A minibinder against the UPF0102 protein Q7A_998

The target, Q7A_998 from Pseudomonadota: MAEHLHSGRQAEQLACDYLKKQGLKLIQRNFHCRRGEIDLIMQDGKTLVFIEVRYRRNAYHGSALESITGSKQSRIIITAQHYLMQSGWSDNCRFDAIAITATQPDQILWIRDAFQLN

The starting binder, 89 residues long: SEKKKYLVIILDKRLRNKVLEILMKNGVQEALVIHEPPEEILKYAKDFNPNTVVLAQKIEDKERAEKIKEEIKKLPGGEKAEIKEIELQ

Backbone model:
Amino acid sequence: MAEHLHSGRQAEQLACDYLKKQGLKLIQRNFHCRRGEIDLIMQDGKTLVFIEVRYRRNAYHGSALESITGSKQSRIIITAQHYLMQSGWSDNCRFDAIAITATQPDQILWIRDAFQLN
Amino acid sequence: SEKKKYLVIILDKRLRNKVLEILMKNGVQEALVIHEPPEEILKYAKDFNPNTVVLAQKIEDKERAEKIKEEIKKLPGGEKAEIKEIELQ
């Protein structure tokens, strides 16, 4: 089995569990449209939060901590707009990122407002 | 427990990953990260309400760092926020 695929699913679950402990409520995982995908959709009070989960093994390059590229941001935004249209959500929304490094112990960094709608 | 919300101001975007690795290794779990001159620092920080502000710069940027520290004091509760500096080459 592809090791990064299993690590990605484990990372998404870890991020989800962490954010639930911070008080966020899970709405949906792995929302897809033709233009892209969103790893986690959660609610933080009255704010809908679209979450990108980034995972790295204990490598000296910090790929999990890197900024989300402009093209990836665009795909996430388009996908979020599809979700908003389907759900009818009209309150605030934001985009967060979770960076996970598989070290001893696992390290999690929650990056609030990682990028914004245009 | 202590909710530690970090506002991380990085004066040189090339330092971002190294700074975040340092913070992550030191137990930081929640951050709002700002790059470039934070002329709108009050806009970004108002609703986040950080406990700690981290200012990361190259060693030679100390004059810019002092100006930014004065701006941080203008945040709601900013005089009480703990300010930490990370100086890198």
């Amino acid at each position: 089995m592809a090791e990064h695929l299993h690590s990605g699913r484990q990372a998404e679950q870890l991020a989800c569990d962490y954010l639930k402990k911070q008080g966020l409520k899970l709405i949906q995982r792995n929302f897809h449209c033709r233009r892209g995908e969103i790893d986690l959709i959660m609610q933080d009070g009255k704010t809908l939060v679209f979450i990108e989960v980034r995972y790295r093994r204990n490598a000296y390059h910090g790929s999990a901590l890197e900024s989300i590229t402009g093209s990836k941001q665009s795909r996430i935004i388009i996908t979020a707009q599809h979700y908003l249209m389907q759900s009818g959500w009209s309150d605030n929304c934001r985009f967060d990122a979770i960076a996970i490094t598989a070290t001893q112990p696992d390290q999690i960094l929650w990056i609030r407002d990682a990028f914004q709608l245009n | 427990s202590e909710k530690k919300k970090y506002l991380v101001i990085i004066l040189d975007k090339r330092l971002r990953n190294k700074v975040l690795e340092i913070l992550m290794k030191n137990g930081v779990q929640e951050a709002l990260v700002i790059h470039e001159p934070p002329e709108e620092i009050l806009k970004y920080a108002k609703d986040f309400n950080p406990n700690t502000v981290v200012l990361a710069q190259k060693i030679e940027d100390k004059e810019r760092a002092e100006k930014i520290k004065e701006e941080i004091k203008k945040l709601p509760g900013g005089e009480k926020a703990e300010i930490k500096e990370i100086e890198l080459q």

The site lay along the target strand running from Gln107 to Arg112, beside a loop bearing Leu65, Glu66 and Ser67. The binder's second strand paired with the target strand through backbone hydrogen bonds, while its first helix laid Leu20 and Met24 against target Leu65 and Leu109. All structures, and the effect of every substitution in the binder, were computed rather than measured.

1. Met24Leu likely disfavored complex formation relative to the starting design. Methionine had reached from the first helix to target Leu65, Gln107, Ile108 and Leu109, whereas the variant could not be placed reliably. The shorter, branched leucine may have failed to span that surface, and methionine stayed.

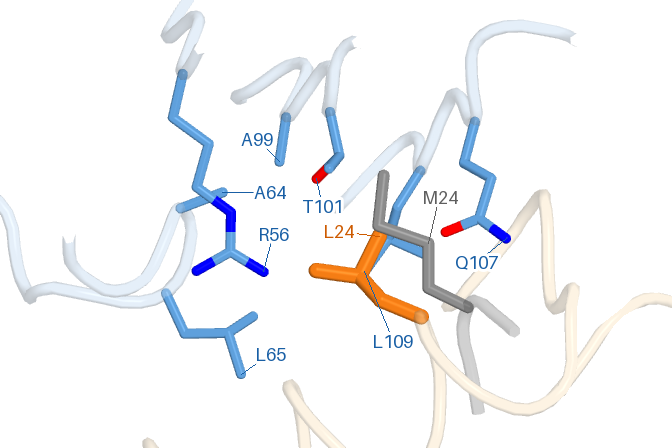
Met24Leu near target Leu65, Gln107 and Leu109, with the old side chain gray, the new one orange and target residues blue. Throughout, dashed lines are the polar contacts of just the one model drawn; the text goes by what most predictions agree on, which may be fewer bonds.

2. For Met24Leu+Glu66Lys, the predicted interface was worse than that of the best design so far. Leucine retained target Leu65 and Leu109 but lost Gln107 and Ile108, consistent with insufficient reach. The binder's own position 66, in its third helix, made no lasting target contact with either charge. Neither substitution was kept.

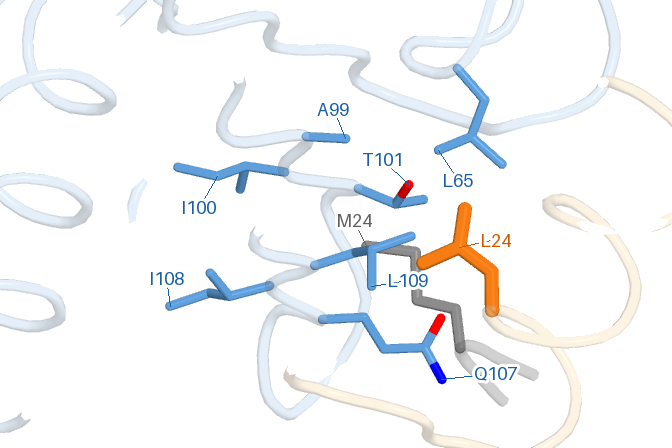
Met24Leu beside target Leu65, Gln107, Ile108 and Leu109.

3. Swapping in Leu32Glu was predicted to give a weaker binder. Leucine, on the second strand, had rested against target Arg112 and Asp113; with glutamate, no dependable arrangement emerged. A carboxylate might have paired with the arginine, but repulsion from the aspartate or the loss of nonpolar surface perhaps mattered more. Leucine remained.

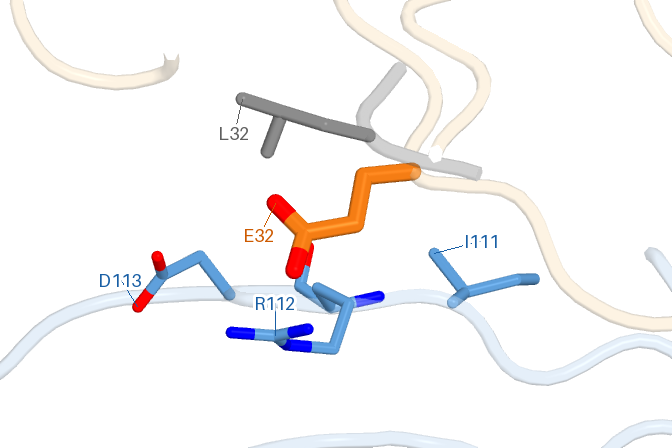
Leu32Glu, laid onto the earlier pose, near target Ile111, Arg112 and Asp113.

4. The Glu30Trp variant was expected to bind worse, and was dropped. This second-strand glutamate had lain against target Trp110 and formed a salt bridge with Arg112. A bulky, neutral indole could not supply that charge pairing, which may explain why the variant's position on the target was uncertain.

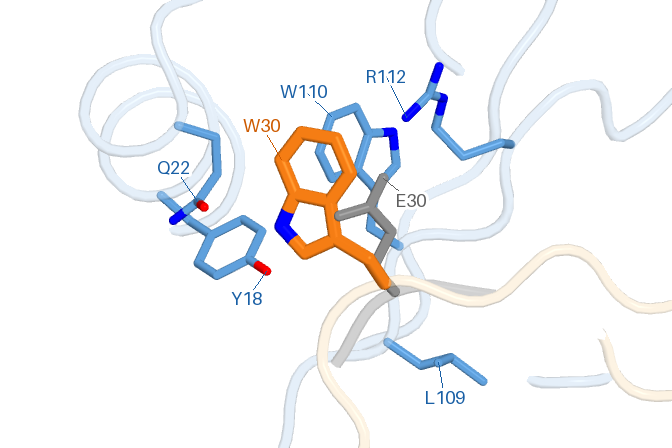
Glu30Trp, laid onto the earlier pose, near target Tyr18, Trp110 and Arg112.

5. Lys25Tyr+Glu30Asp likely left complex formation about unchanged. Lysine, in the first helix, had only grazed target Gln107, and tyrosine found no regular partner. The binder shifted, and the shorter aspartate hydrogen-bonded to target Tyr18 instead of engaging Trp110 and Arg112. Binder Arg16 traded hydrogen bonds with target Leu65 and Ser67 for one with the Ala114 backbone. Gains and losses apparently balanced, and the pair was not adopted.

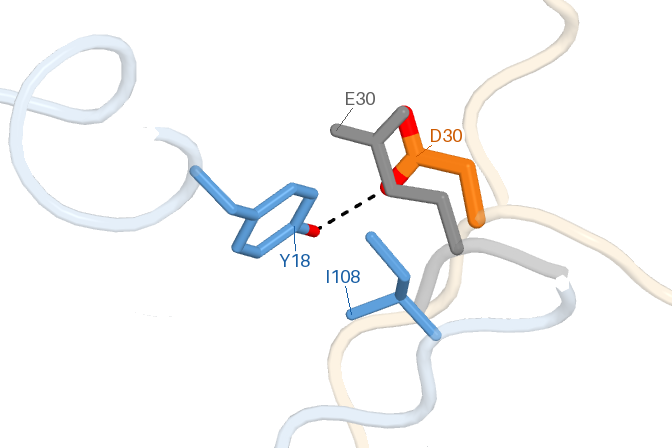
Glu30Asp near target Tyr18 and Ile108, with the old binder laid onto the new pose.

6. With Ala31Val+Glu36Asn, the computed interface was better than that of the best design so far. Valine preserved alanine's backbone hydrogen bonds to target Trp110 and Arg112 and added packing against Leu109 and Ile111. Its branched, nonpolar side chain suited both a strand and these aliphatic neighbors. Binder loop position 36 had no persistent target contact before or after, so valine was the more plausible contributor, although it was not tested alone. Both were carried forward.

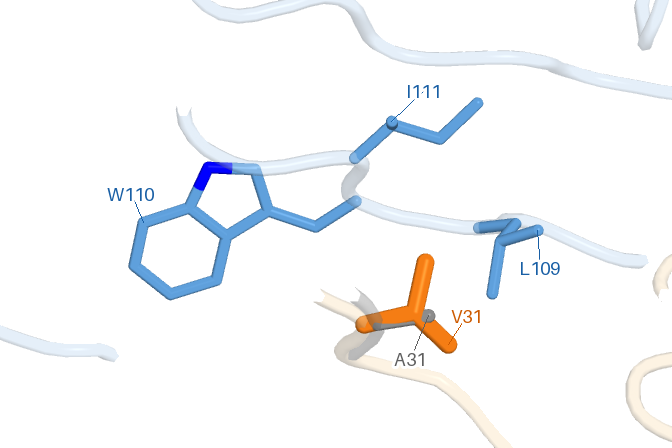
Ala31Val beside target Leu109, Trp110 and Ile111.

7. Introducing Met24Trp was predicted to weaken binding. Tryptophan kept methionine's partners and also reached target Ala99, Ile100 and Thr101, but binder Leu20 lost its contact with target Leu109. The rigid ring may have widened its own footprint at the expense of neighboring helix packing. It was discarded.

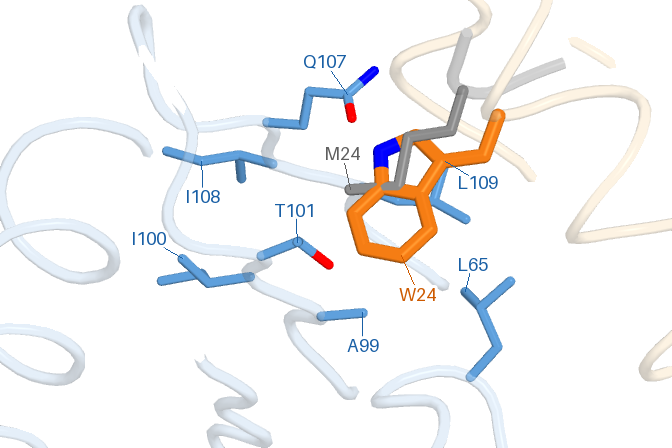
Met24Trp among target Leu65, Ala99, Ile100, Thr101 and Leu109.

8. The Met24Tyr+Leu32Tyr variant was modelled as binding far worse, and was set aside. Binder Tyr24 hydrogen-bonded to target Gln107 but gave up Leu65 and Ile108, and binder Leu20 again parted from target Leu109. Binder Tyr32 hydrogen-bonded to target Asp113, which leucine had by then only brushed. The new polar bonds seemingly did not repay the lost hydrophobic packing, though the two tyrosines' effects could not be separated.

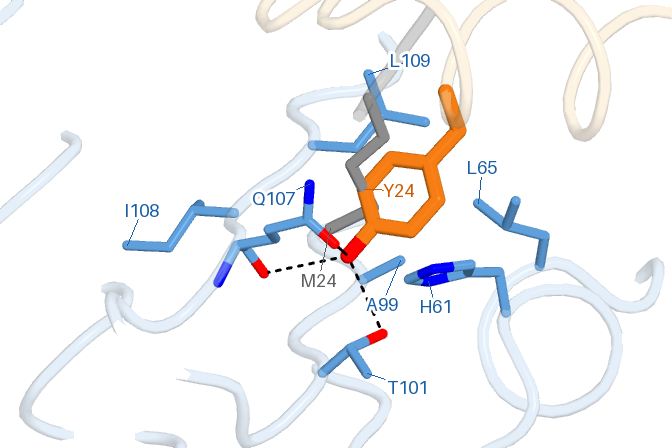
Met24Tyr near target Leu65, Thr101, Gln107 and Leu109.

9. Met24Leu, now in the design carrying Val31 and Asn36, likely disfavored complex formation strongly. Of methionine's target partners, leucine held only Leu65. The binder moved, gaining backbone hydrogen bonds to target Gln107 and Ile108, while its Arg16 lost contacts with target Leu65 and Ser67. The improved design evidently still needed methionine's reach, and kept it.

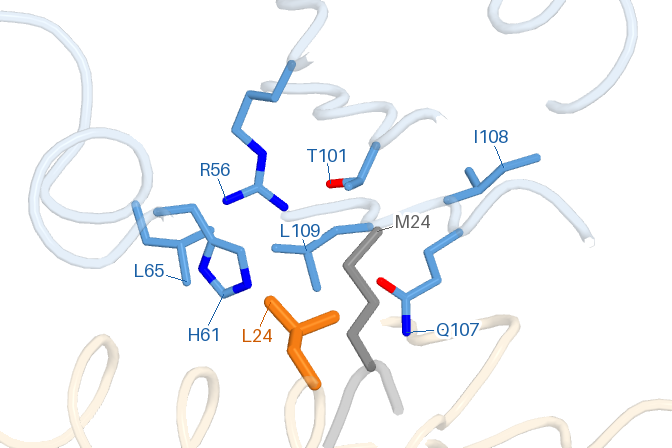
Met24Leu near target Leu65, Gln107, Ile108 and Leu109.

10. For Asn17Leu, the predicted interface was far worse than that of the best design so far. This first-helix asparagine had only skimmed target Leu65 and Glu66, yet the variant had no credible placement. Such light contact did not explain so large a loss, although leucine may have been ill suited to a partly polar loop. Asparagine stayed.

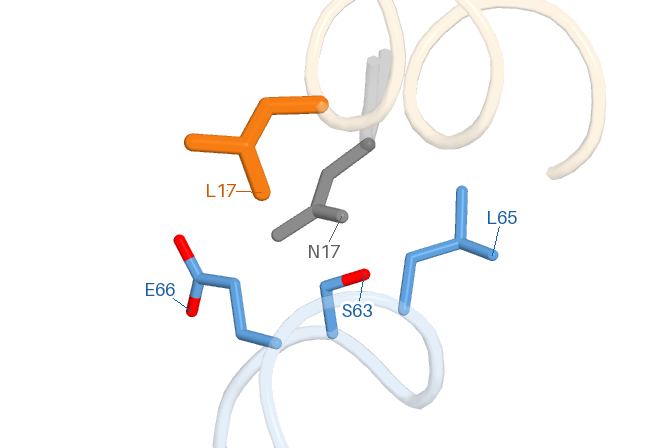
Asn17Leu beside target Ser63, Leu65 and Glu66.

11. Swapping in Lys3Tyr+Lys25Asn was expected to give a stronger binder. Tyrosine, in the binder's opening loop, leaned on target Gln22 as lysine had, and asparagine remained only marginally in touch with target Gln107. Binder Leu20 lost contact with target Leu109. The contacts thus offered no explanation for the gain at this step. Both substitutions were retained.

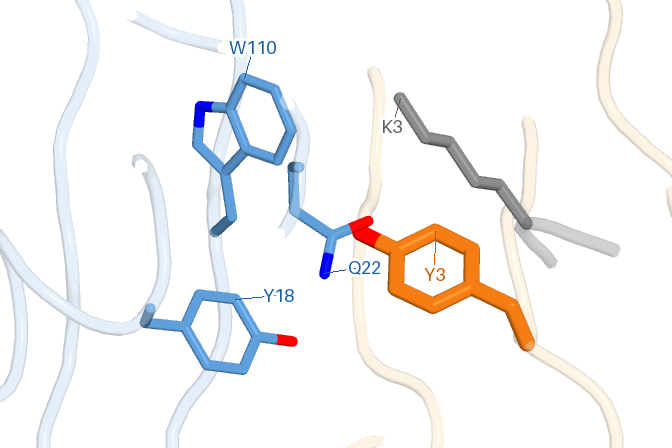
Lys3Tyr near target Tyr18, Gln22 and Trp110.

12. The Pro50Glu variant was predicted to bind better, and became the best design so far. Neither residue at this loop position made steady contact with the target, suggesting an indirect effect, perhaps through release of proline's backbone constraint. Binder Asn17 replaced Arg16 in hydrogen-bonding to the target Leu65 backbone, and binder Leu20 and Glu21 settled against target Leu109 and Leu65, respectively. Binder Tyr3 left target Gln22, and binder Lys5 no longer sat near the like charge of target Arg112.

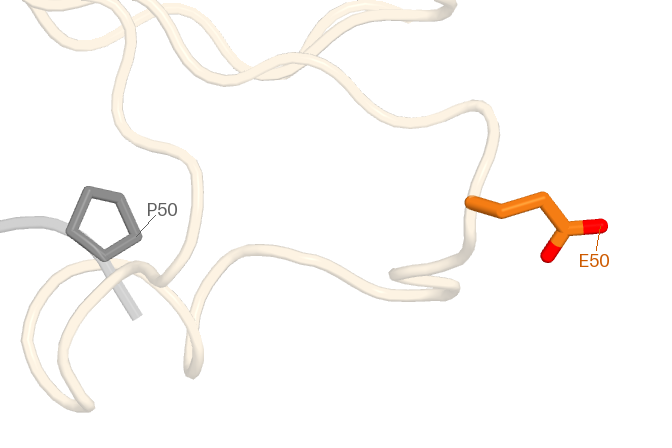
Pro50Glu, with the old binder laid onto the new pose and no target residue close enough to draw.

13. Met24Phe+Val33Gln likely disfavored complex formation. Methionine by now lay across target Ala99 to Thr101 and Gln107 to Leu109, and phenylalanine covered the same residues. On the second strand, glutamine kept valine's backbone bond to target Arg112 but lost its packing against Asp113. Binder Leu20 gained target Ile111, while binder Glu21 lost target Leu65. Either the rigid ring or the more polar strand residue could have been responsible, and neither was kept.

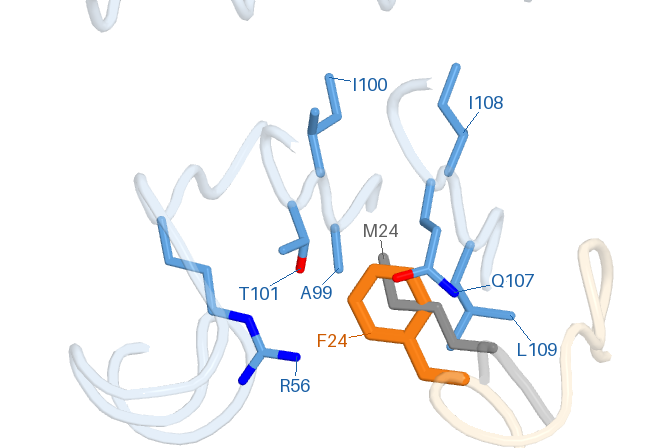
Met24Phe among target Ala99, Thr101, Gln107 and Leu109.

14. With Gln29Met+Val31Leu, the computed interface was far worse than that of the best design so far. Glutamine, in the loop before the second strand, had bonded backbone to backbone with target Trp110, and valine had fitted against target Leu109 and Ile111. No trustworthy pose remained. Leucine may have been too long to let the strands pair, but methionine's share was unknown. Both were rejected.

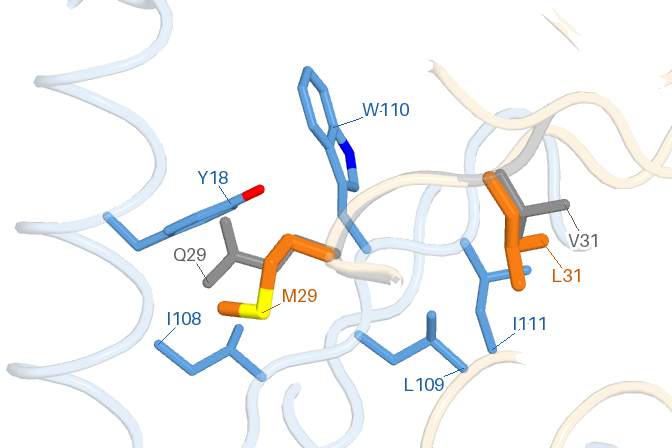
Gln29Met+Val31Leu near target Leu109, Trp110 and Ile111.

15. Introducing Glu21Ala+Val31Ser was predicted to leave a far weaker binder. The first-helix glutamate had rested on target Leu65, and valine on target Leu109 and Ile111; the variant could not be positioned with confidence. Small alanine and polar serine probably offered these hydrophobic residues too little cover, though neither was tested alone. The pair was dropped.

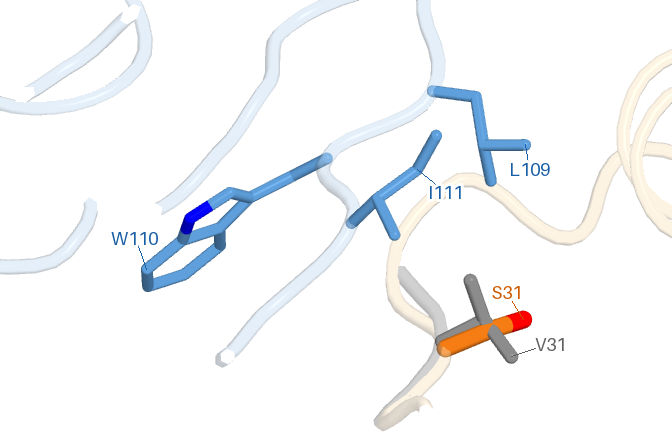
Val31Ser, laid onto the earlier pose, beside target Leu109, Trp110 and Ile111.

16. The Gln29Lys+His35Arg variant was expected to bind worse. Lysine preserved the backbone bond to target Trp110. In the loop after the second strand, arginine kept histidine's contacts with target Asp113 and Gln116, adding a salt bridge to Asp113, a hydrogen bond to the Ala114 backbone and packing against Phe115. These richer contacts did not account for the decline, and neither substitution was carried forward.

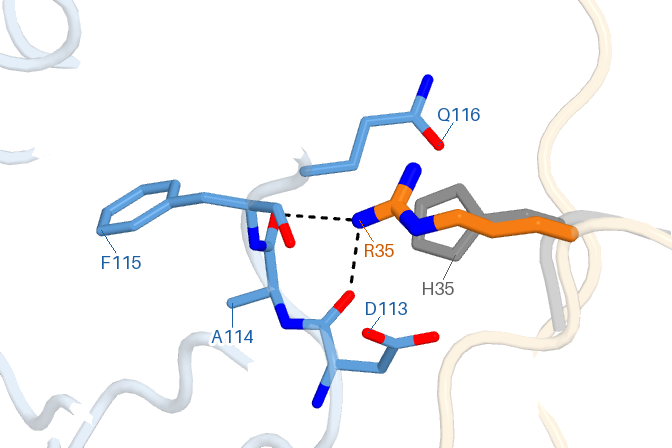
His35Arg beside target Asp113, Ala114, Phe115 and Gln116.

The best design overall carried Lys3Tyr+Lys25Asn+Ala31Val+Glu36Asn+Pro50Glu. Its interface was modelled with confidence, and it was predicted to bind far better than the starting design.

The final sequence: SEYKKYLVIILDKRLRNKVLEILMNNGVQEVLVIHNPPEEILKYAKDFNENTVVLAQKIEDKERAEKIKEEIKKLPGGEKAEIKEIELQ

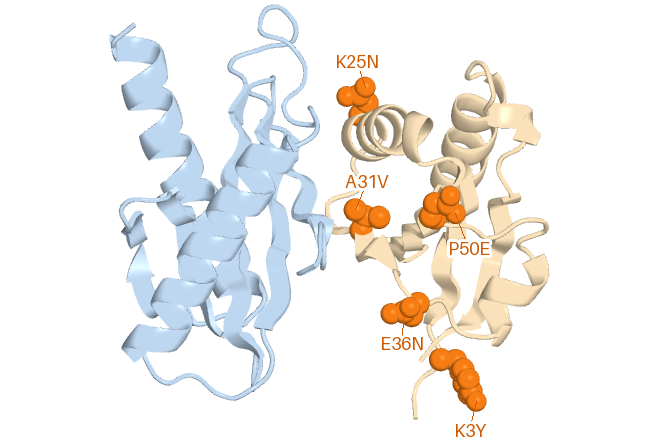
The whole final complex, with the target pale blue, the binder pale orange and side chains that differ from the start as orange spheres.

The predictions favored a binder that paired its backbone with target Trp110 and Arg112 through positions 29, 31 and 33. At binder position 31 they preferred a compact, branched hydrophobe, valine, against target Leu109 and Ile111; double substitutions containing leucine or serine there fared far worse. Alongside it they favored an acidic residue over tryptophan at 30, and nonpolar leucine over glutamate at 32.

On the binder's first helix, they favored Leu20 and Glu21 against target Leu65, and a small polar residue at 17, where asparagine finally hydrogen-bonded to target Leu65 and Ser67. Binder position 24 was best served by long, flexible methionine, since every variant with leucine or an aromatic ring there lost ground. Enlarging side chains merely to add contacts was not rewarded, whereas a loop substitution away from the interface, Pro50Glu, improved the predicted fit.